# Swapping side chains against a phage protein

A tryptophan sits in one helix of our target, a phage protein from Gammaproteobacteria, on a surface shared with tyrosines, methionines and arginines. Our binder is a helical miniprotein of 70 residues.

Target: MTTLALEIHNKGLMQALSQGPELLKKHVQQAVLRSVMEIARDARRNAPKAYSTLTHSIIQRMVDPLTGEVVAGVDYAQMVEEGTGPGGWPSDRTMLDWIHAKHIEPRDPTMDQQDLAFVMARSIALRGTPAQPYLKPALQSNKAKAERRINRAINAALKEMGQ

Starting binder: DEEDEEAAEALIEEMENAPQTVENHVRELDAIMMLGPEQQQEAGKVLLERMAAIGMSPRQFVAYLEKEAQ

This is the structural model for those sequences.
Amino acid sequence: MTTLALEIHNKGLMQALSQGPELLKKHVQQAVLRSVMEIARDARRNAPKAYSTLTHSIIQRMVDPLTGEVVAGVDYAQMVEEGTGPGGWPSDRTMLDWIHAKHIEPRDPTMDQQDLAFVMARSIALRGTPAQPYLKPALQSNKAKAERRINRAINAALKEMGQ
Amino acid sequence: DEEDEEAAEALIEEMENAPQTVENHVRELDAIMMLGPEQQQEAGKVLLERMAAIGMSPRQFVAYLEKEAQ
Repeated sequence: MTTLALEIHNKGLMQALSQGPELLKKHVQQAVLRSVMEIARDARRNAPKAYSTLTHSIIQRMVDPLTGEVVAGVDYAQMVEEGTGPGGWPSDRTMLDWIHAKHIEPRDPTMDQQDLAFVMARSIALRGTPAQPYLKPALQSNKAKAERRINRAINAALKEMGQ
Repeated sequence: DEEDEEAAEALIEEMENAPQTVENHVRELDAIMMLGPEQQQEAGKVLLERMAAIGMSPRQFVAYLEKEAQ
């Protein structure tokens, strides 16, 4: 199963904090968690509306105390984000899941709906799909805010430690 | 939602005023693929009608795509 994930990671800060006061680590951890929560929320808002399964699969999590990530948990996540060239789909199952997410094959299709699904599926197989980025723009729009939040967390922890 | 409906209405109007050529129908399909599912059905029906107007069945349209991909 292939998923799309982005991580917030600062190796130098992690190394310094592993040797420092637990109070500083706690403040930074909370700032990182808040930041990935906001990135995940924006990614869900950015995701094309037709992809409700993709949208619901977007989660945030901490992978270690100071590293968070945002994950899109469907097999077609990367293909929506980046688009594909011809034959770029990793499996028939992934293409089928994408077709169902686009509602190309409705429950009781008319002849026009069947014809449209056929044309779209063959076009995707032959020419790929255009990119519809949702995750990278969320990271990009939140990067400066996340950095400021982490800096504020460091300053707040240092102030509390001086008490 | 309203933004998707506006995009679909604009696309359909553009399609109805565009030359009916297979090259334009390929571009129209690409634009339709960017729409939400309900709007894809609406604009997709217009595309199928436009293909029929130039004598192309869905199978013939796909055959054109296959030829162009070679």

Every structure and binding effect here is computed, not measured. Each round swaps binder residues in the best design so far, the current lead.

## Round 1: tyrosine in place of Leu29, leucine in place of Pro37, histidine in place of Val62

Leu29 meets the target's Val119, Pro37 grazes its Lys102 and His103, and Val62 contacts its Phe118, Val119 and Arg122. What's the predicted effect on binding?

Result: Negative, with no reliable pose. Larger, more polar rings may fit poorly around the target's Val119.

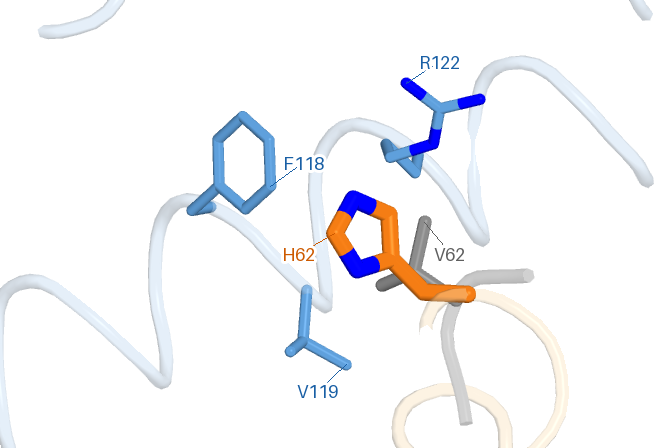
Histidine (new, orange) in place of Val62 (old, gray), beside target Phe118, Val119 and Arg122 (blue). Throughout, dashed lines are the polar contacts of just the one model drawn; the text goes by what most predictions agree on, which may be fewer bonds.

## Round 2: methionine in place of Gln40

In helix 3, Gln40 only brushes the target's Lys102, Leu116 and Met120. How does the interaction change?

Result: It is predicted to strengthen, giving a new lead. Met40 settles against target Lys102, Ile104 and Met120, where a flexible, greasy chain probably fits better than an amide.

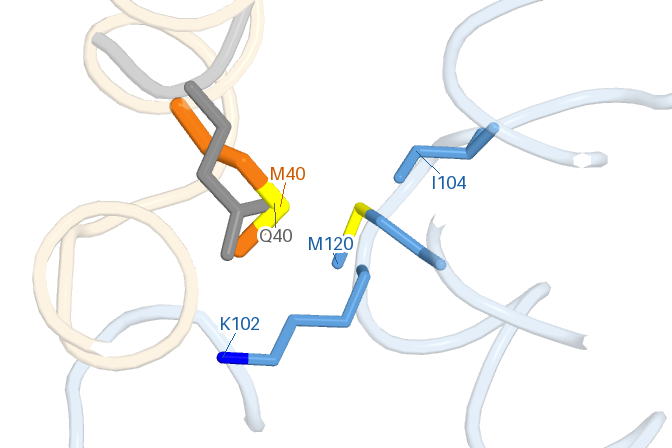
Methionine in place of Gln40, near target Lys102, Ile104 and Met120.

## Round 3: aspartate in place of Glu3, valine in place of Phe61, lysine in place of Glu66

The glutamates form salt bridges with target Lys49 and Arg122, respectively, while Phe61 covers target Val119. Where does this variant rank?

Result: Far below the lead, with no dependable predicted pose. Lost nonpolar bulk and a positive charge facing arginine could both hurt.

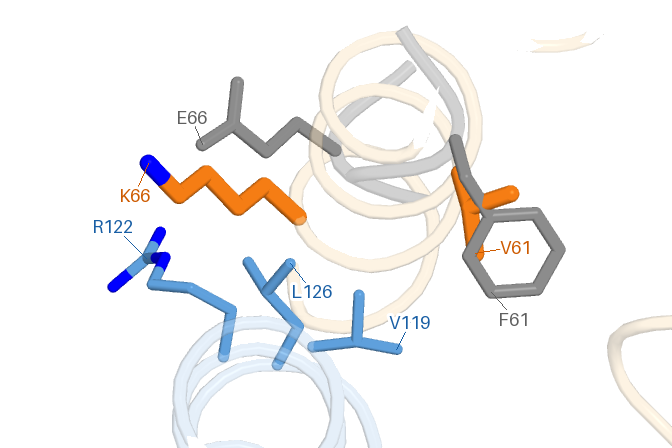
Valine and lysine in place of Phe61 and Glu66, overlaid on the earlier pose near target Val119 and Arg122.

## Round 4: isoleucine in place of Leu29, arginine in place of Gly44, proline in place of Leu65

These residues touch the target's Val119, Leu116 (barely) and Ser123, respectively. What's the modelled effect?

Result: Strongly negative, leaving no trustworthy pose. Proline may disrupt helix 4, and arginine may not fit glycine's space.

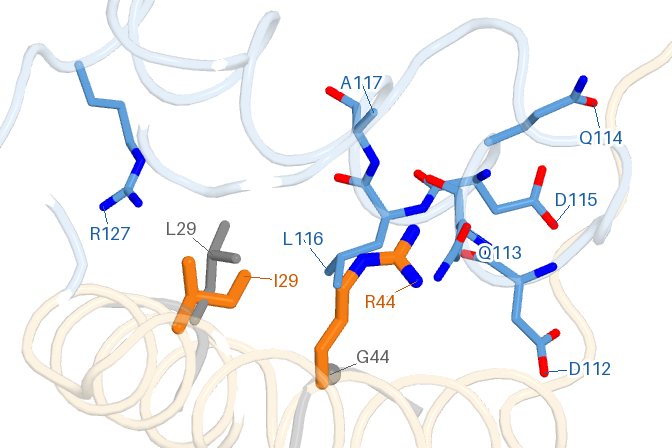
Isoleucine and arginine in place of Leu29 and Gly44, overlaid on the earlier pose near target Leu116 and Arg127.

## Round 5: valine in place of Ala7, lysine in place of Glu14, proline in place of Gly36

Ala7 and Glu14 lack steady contacts, and loop residue Gly36 skims the target's Ala50. What happens to the interaction?

Result: The prediction improves, and all three swaps stay. Val7 and Pro36 reach target Ala50, and Pro36 also meets Tyr51, perhaps while stiffening the binder's loop. Binder Asp4 gains hydrogen bonds to target Ser52, though Glu66 loses its salt bridge.

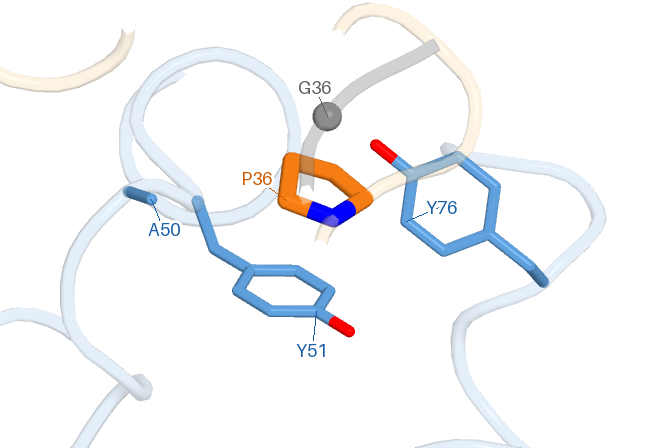
Proline in place of Gly36 near target Ala50 and Tyr51, with the old binder overlaid on the new pose.

## Round 6: lysine in place of Arg27, arginine in place of Glu42, leucine in place of Glu68

None touches the target steadily. How does the variant rank?

Result: Below the lead in predicted binding. The new residues make no steady contacts either. The binder's Leu35 loses its backbone hydrogen bond to target Tyr51, suggesting an indirect effect.

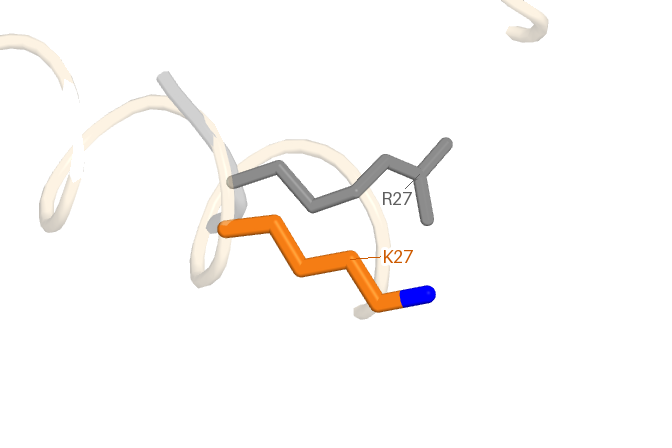
Lysine in place of Arg27, with no target residue close enough to draw.

## Round 7: tyrosine in place of Leu29, serine in place of Met34, lysine in place of Arg59

Leu29 rests on target Val119, Met34 on Pro130 and Gln132, and Arg59 on Phe118. What's the expected effect?

Result: Strongly negative, without a credible pose. Tyr29 is a suspect again, though never tested alone.

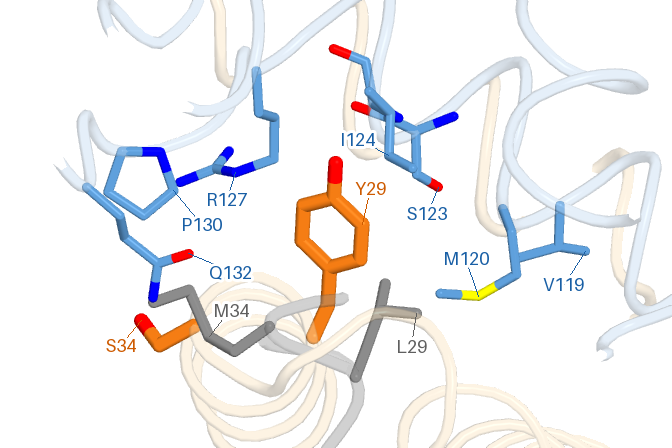
Tyrosine and serine in place of Leu29 and Met34, near target Val119, Pro130 and Gln132.

## Round 8: isoleucine in place of Val7, serine in place of Leu29, tyrosine in place of Gln41

Val7 contacts target Ala50, Leu29 contacts Val119, and Gln41 hydrogen-bonds to Gln113. How does the interaction respond?

Result: It is predicted to weaken sharply, and the pose becomes uncertain. Serine gives up leucine's greasy surface, while tyrosine may be too bulky to replace glutamine.

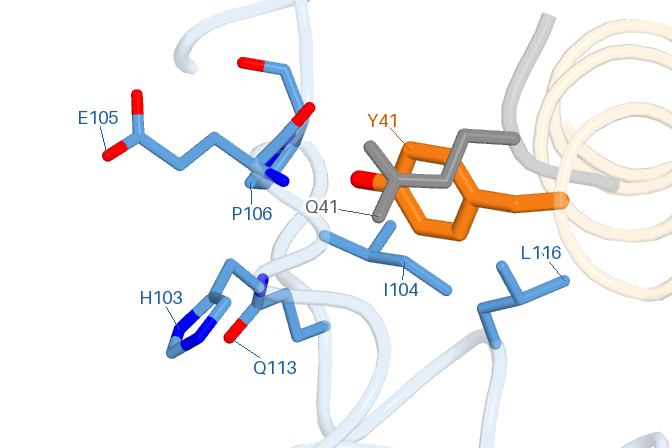
Tyrosine in place of Gln41, near target His103 and Gln113.

## Round 9: histidine in place of Lys45

Lys45, in helix 3, makes only glancing contact with the target's Asp112. Where does the variant land?

Result: Below the lead in the prediction. His45 hydrogen-bonds to Asp112, but binder Glu38 and Gln41 lose their bonds to target Tyr76 and Gln113, which may outweigh the gain.

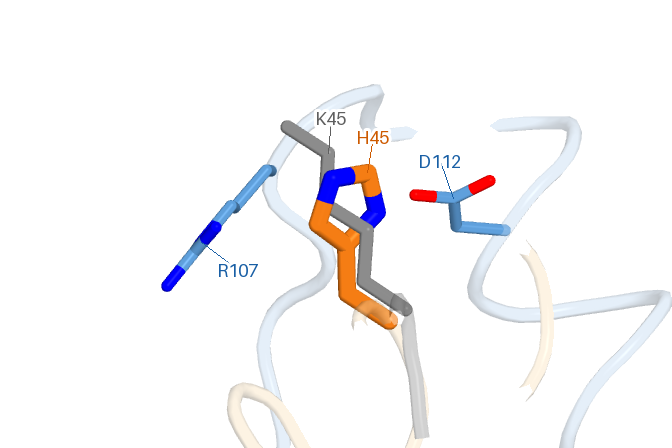
Histidine in place of Lys45, near target Arg107 and Asp112.

## Round 10: tyrosine in place of Asp1, leucine in place of Met33, tryptophan in place of Leu35

The backbones of Asp1 and Leu35 hydrogen-bond to target Ser52 and Tyr51, and Met33 leans on Ile124. What's the computed effect?

Result: Strongly negative, with no convincing pose. Tryptophan might crowd the binder's loop, but the swaps can't be separated.

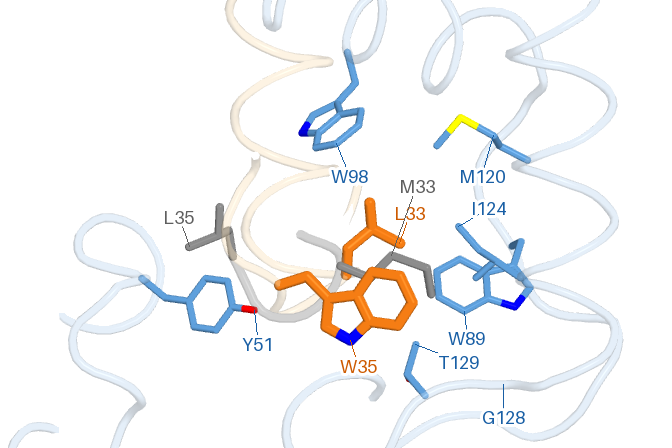
Leucine and tryptophan in place of Met33 and Leu35, near target Tyr51, Trp98 and Ile124.

## Round 11: tyrosine in place of Val26, leucine in place of Pro36, histidine in place of Gln41

Val26 grazes target Arg127, Pro36 sits against Ala50 and Tyr51, and Gln41 bonds to Gln113. How is the interaction altered?

Result: Predicted binding falls steeply, and no pose is secure. Losing proline's rigidity or glutamine's flexible reach could explain it.

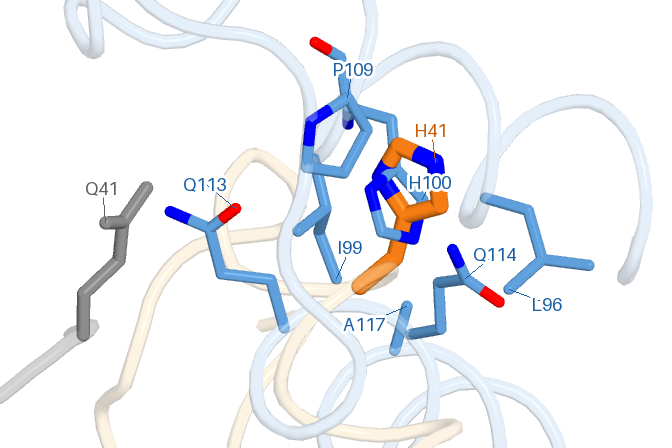
Histidine in place of Gln41, overlaid on the earlier pose near target Ile99 and Gln113.

## Round 12: arginine in place of Gln20, alanine in place of Met34, histidine in place of Lys45

Gln20 has no steady partner, and Lys45 brushes target Asp112. Met34 touches target Pro130 and Gln132, its backbone bonding to Tyr51. How does this variant rank?

Result: Above the lead in predicted binding, so it takes over. Ala34 keeps only the backbone bond, suggesting methionine's bulk is dispensable. His45 bonds to and presses against target Asp112. Since it lost ground alone, the gain seems to need its companions.

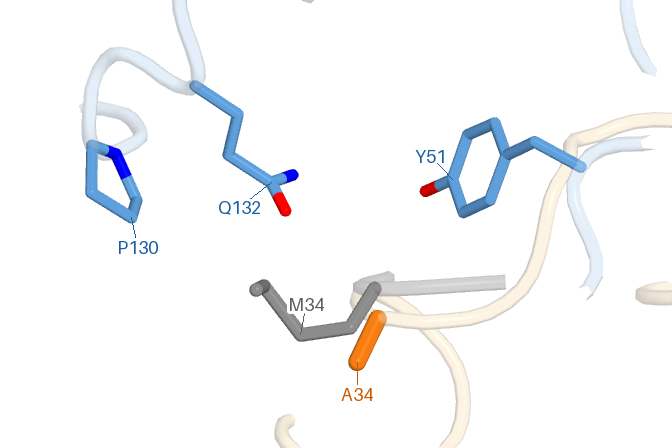
Alanine in place of Met34, near target Tyr51, Pro130 and Gln132.

## Round 13: serine in place of Pro36, arginine in place of Met40, leucine in place of Val62

Pro36 meets target Tyr51, Met40 now contacts Met95 and Met120, and Val62 touches Phe118, Val119 and Arg122. What's the predicted effect?

Result: Strongly negative, with no reliable pose. Burying arginine's charge between methionines is probably costly.

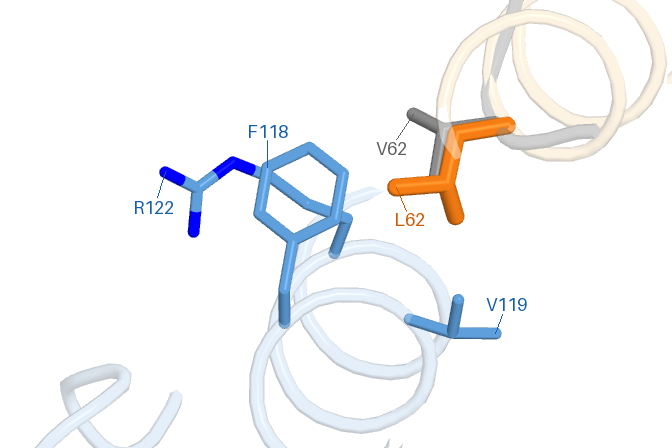
Leucine in place of Val62, overlaid on the earlier pose near target Phe118, Val119 and Arg122.

## Round 14: aspartate in place of Glu16, glutamine in place of Met33, glutamate in place of Gln60

Only Met33 has steady partners, the target's Met120 and Ile124. How does the interaction change?

Result: It is predicted to strengthen, and all three swaps carry forward. Gln33 keeps that packing and adds hydrogen bonds to target Ser123 and Arg127, making it the likeliest contributor. Binder Leu29 shifts from target Val119 to Met120, and Glu38 gains a bond to Thr53.

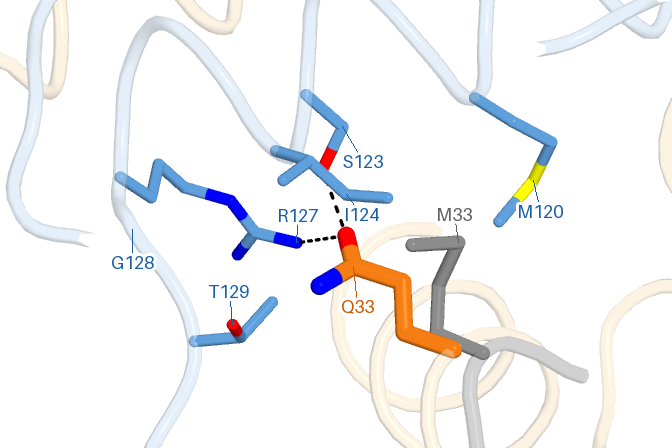
Glutamine in place of Met33, near target Met120, Ser123, Ile124 and Arg127.

## Round 15: valine in place of Leu29

From helix 2, Leu29 lies against the target's Met120 and Ser123. Where does the variant rank?

Result: Far below the lead in the prediction. Valine, apparently too short, only skims those residues, and binder Gln33 loses its bond to target Arg127.

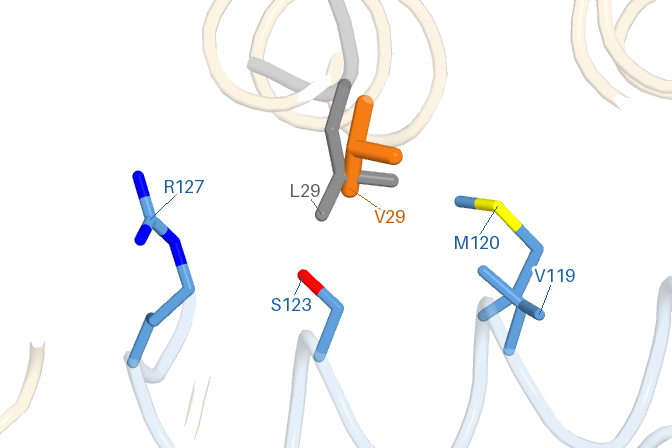
Valine in place of Leu29, near target Val119, Met120 and Ser123.

## Round 16: methionine in place of Leu29, isoleucine in place of Pro37, tryptophan in place of Glu38

Leu29 contacts target Met120 and Ser123, Pro37 nestles against Tyr76, Met95 and Trp98, and Glu38 hydrogen-bonds to Thr53 and Tyr76. What's the modelled effect?

Result: Strongly negative, with no dependable pose. Tryptophan probably can't replace the carboxylate's bonds, though all three swaps may contribute.

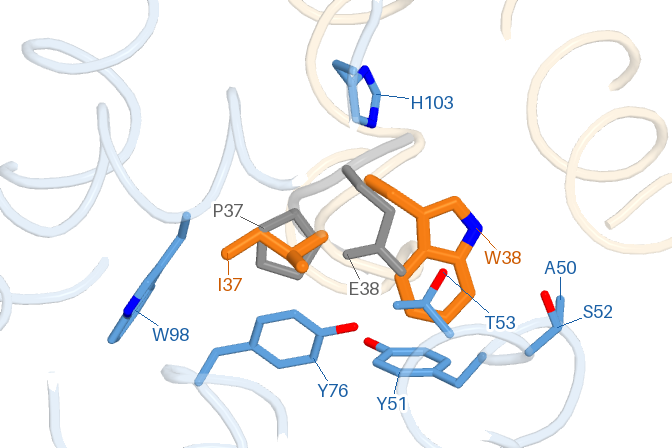
Isoleucine and tryptophan in place of Pro37 and Glu38, overlaid on the earlier pose near target Thr53, Tyr76 and Trp98.

## Round 17: alanine in place of Glu38

Glu38, early in helix 3, bonds to the target's Thr53 and Tyr76. What happens to the interaction?

Result: It is predicted to weaken drastically, leaving no credible pose. Alanine's methyl accepts no hydrogen bonds, so this lone swap suggests Glu38 is an anchor.

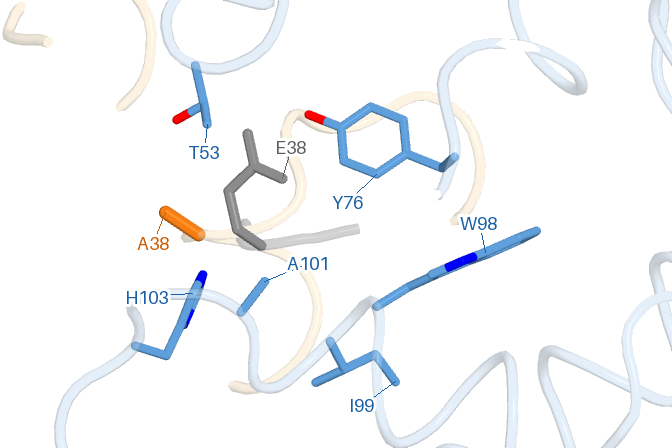
Alanine in place of Glu38, overlaid on the earlier pose near target Thr53 and Tyr76.

## Round 18: aspartate in place of Val26, arginine in place of Met40, isoleucine in place of Gly44

Val26 grazes target Arg127, Met40 contacts Met95 and Met120, and Gly44 brushes Leu116. How does the variant rank?

Result: Far below the lead, with no trustworthy predicted pose. Charge at 40 and bulk at 44 are again plausible causes.

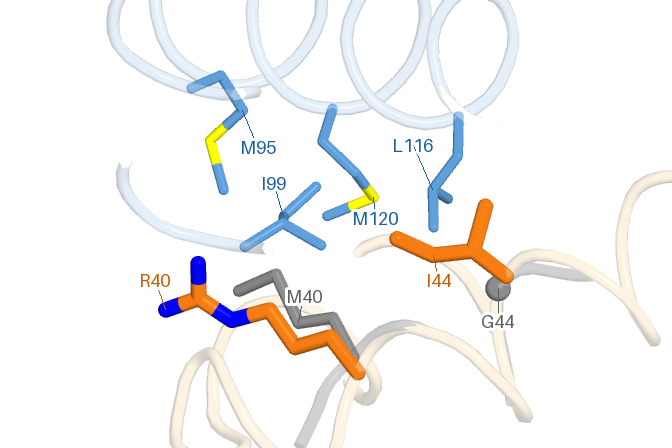
Arginine and isoleucine in place of Met40 and Gly44, overlaid on the earlier pose near target Met95, Leu116 and Met120.

## What this target wants

The best design comes from round 14 and includes the swaps from rounds 2, 5 and 12. It has a confidently modelled interface and ranks far above the start in predicted binding.

Final binder: DEEDEEVAEALIEKMDNAPRTVENHVRELDAIQALPPEQMQEAGHVLLERMAAIGMSPREFVAYLEKEAQ

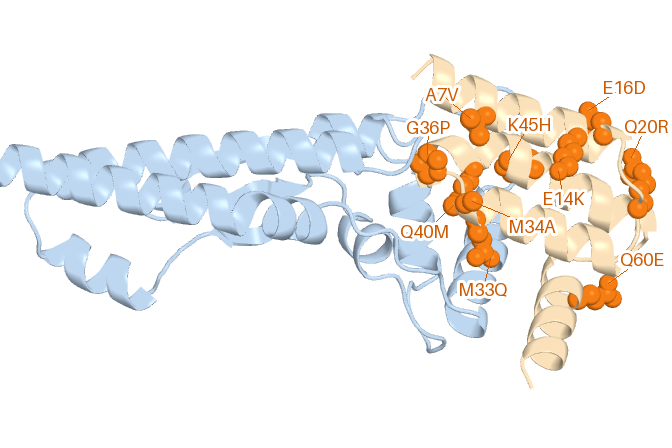
The final complex, with target in pale blue, binder in pale orange and changed side chains as orange spheres.

The predictions favor leucine at binder position 29 and methionine at 40, both against the target's Met120, and glutamate at 38 for its Thr53 and Tyr76. Single swaps support these choices.

Grouped swaps offer softer support for glutamine at 33 beside target Ser123 and Arg127, prolines at 36 and 37 against its aromatic rings, and valine at 7 by its Ala50. The binder's Phe61 and Val62 supply nonpolar cover for target Val119.

The predictions disfavor shortening Leu29 or stripping Glu38's carboxylate. Charge at 40, rings at 41, bulk at 44 and proline within helix 4 also look risky, though each appears only alongside other swaps.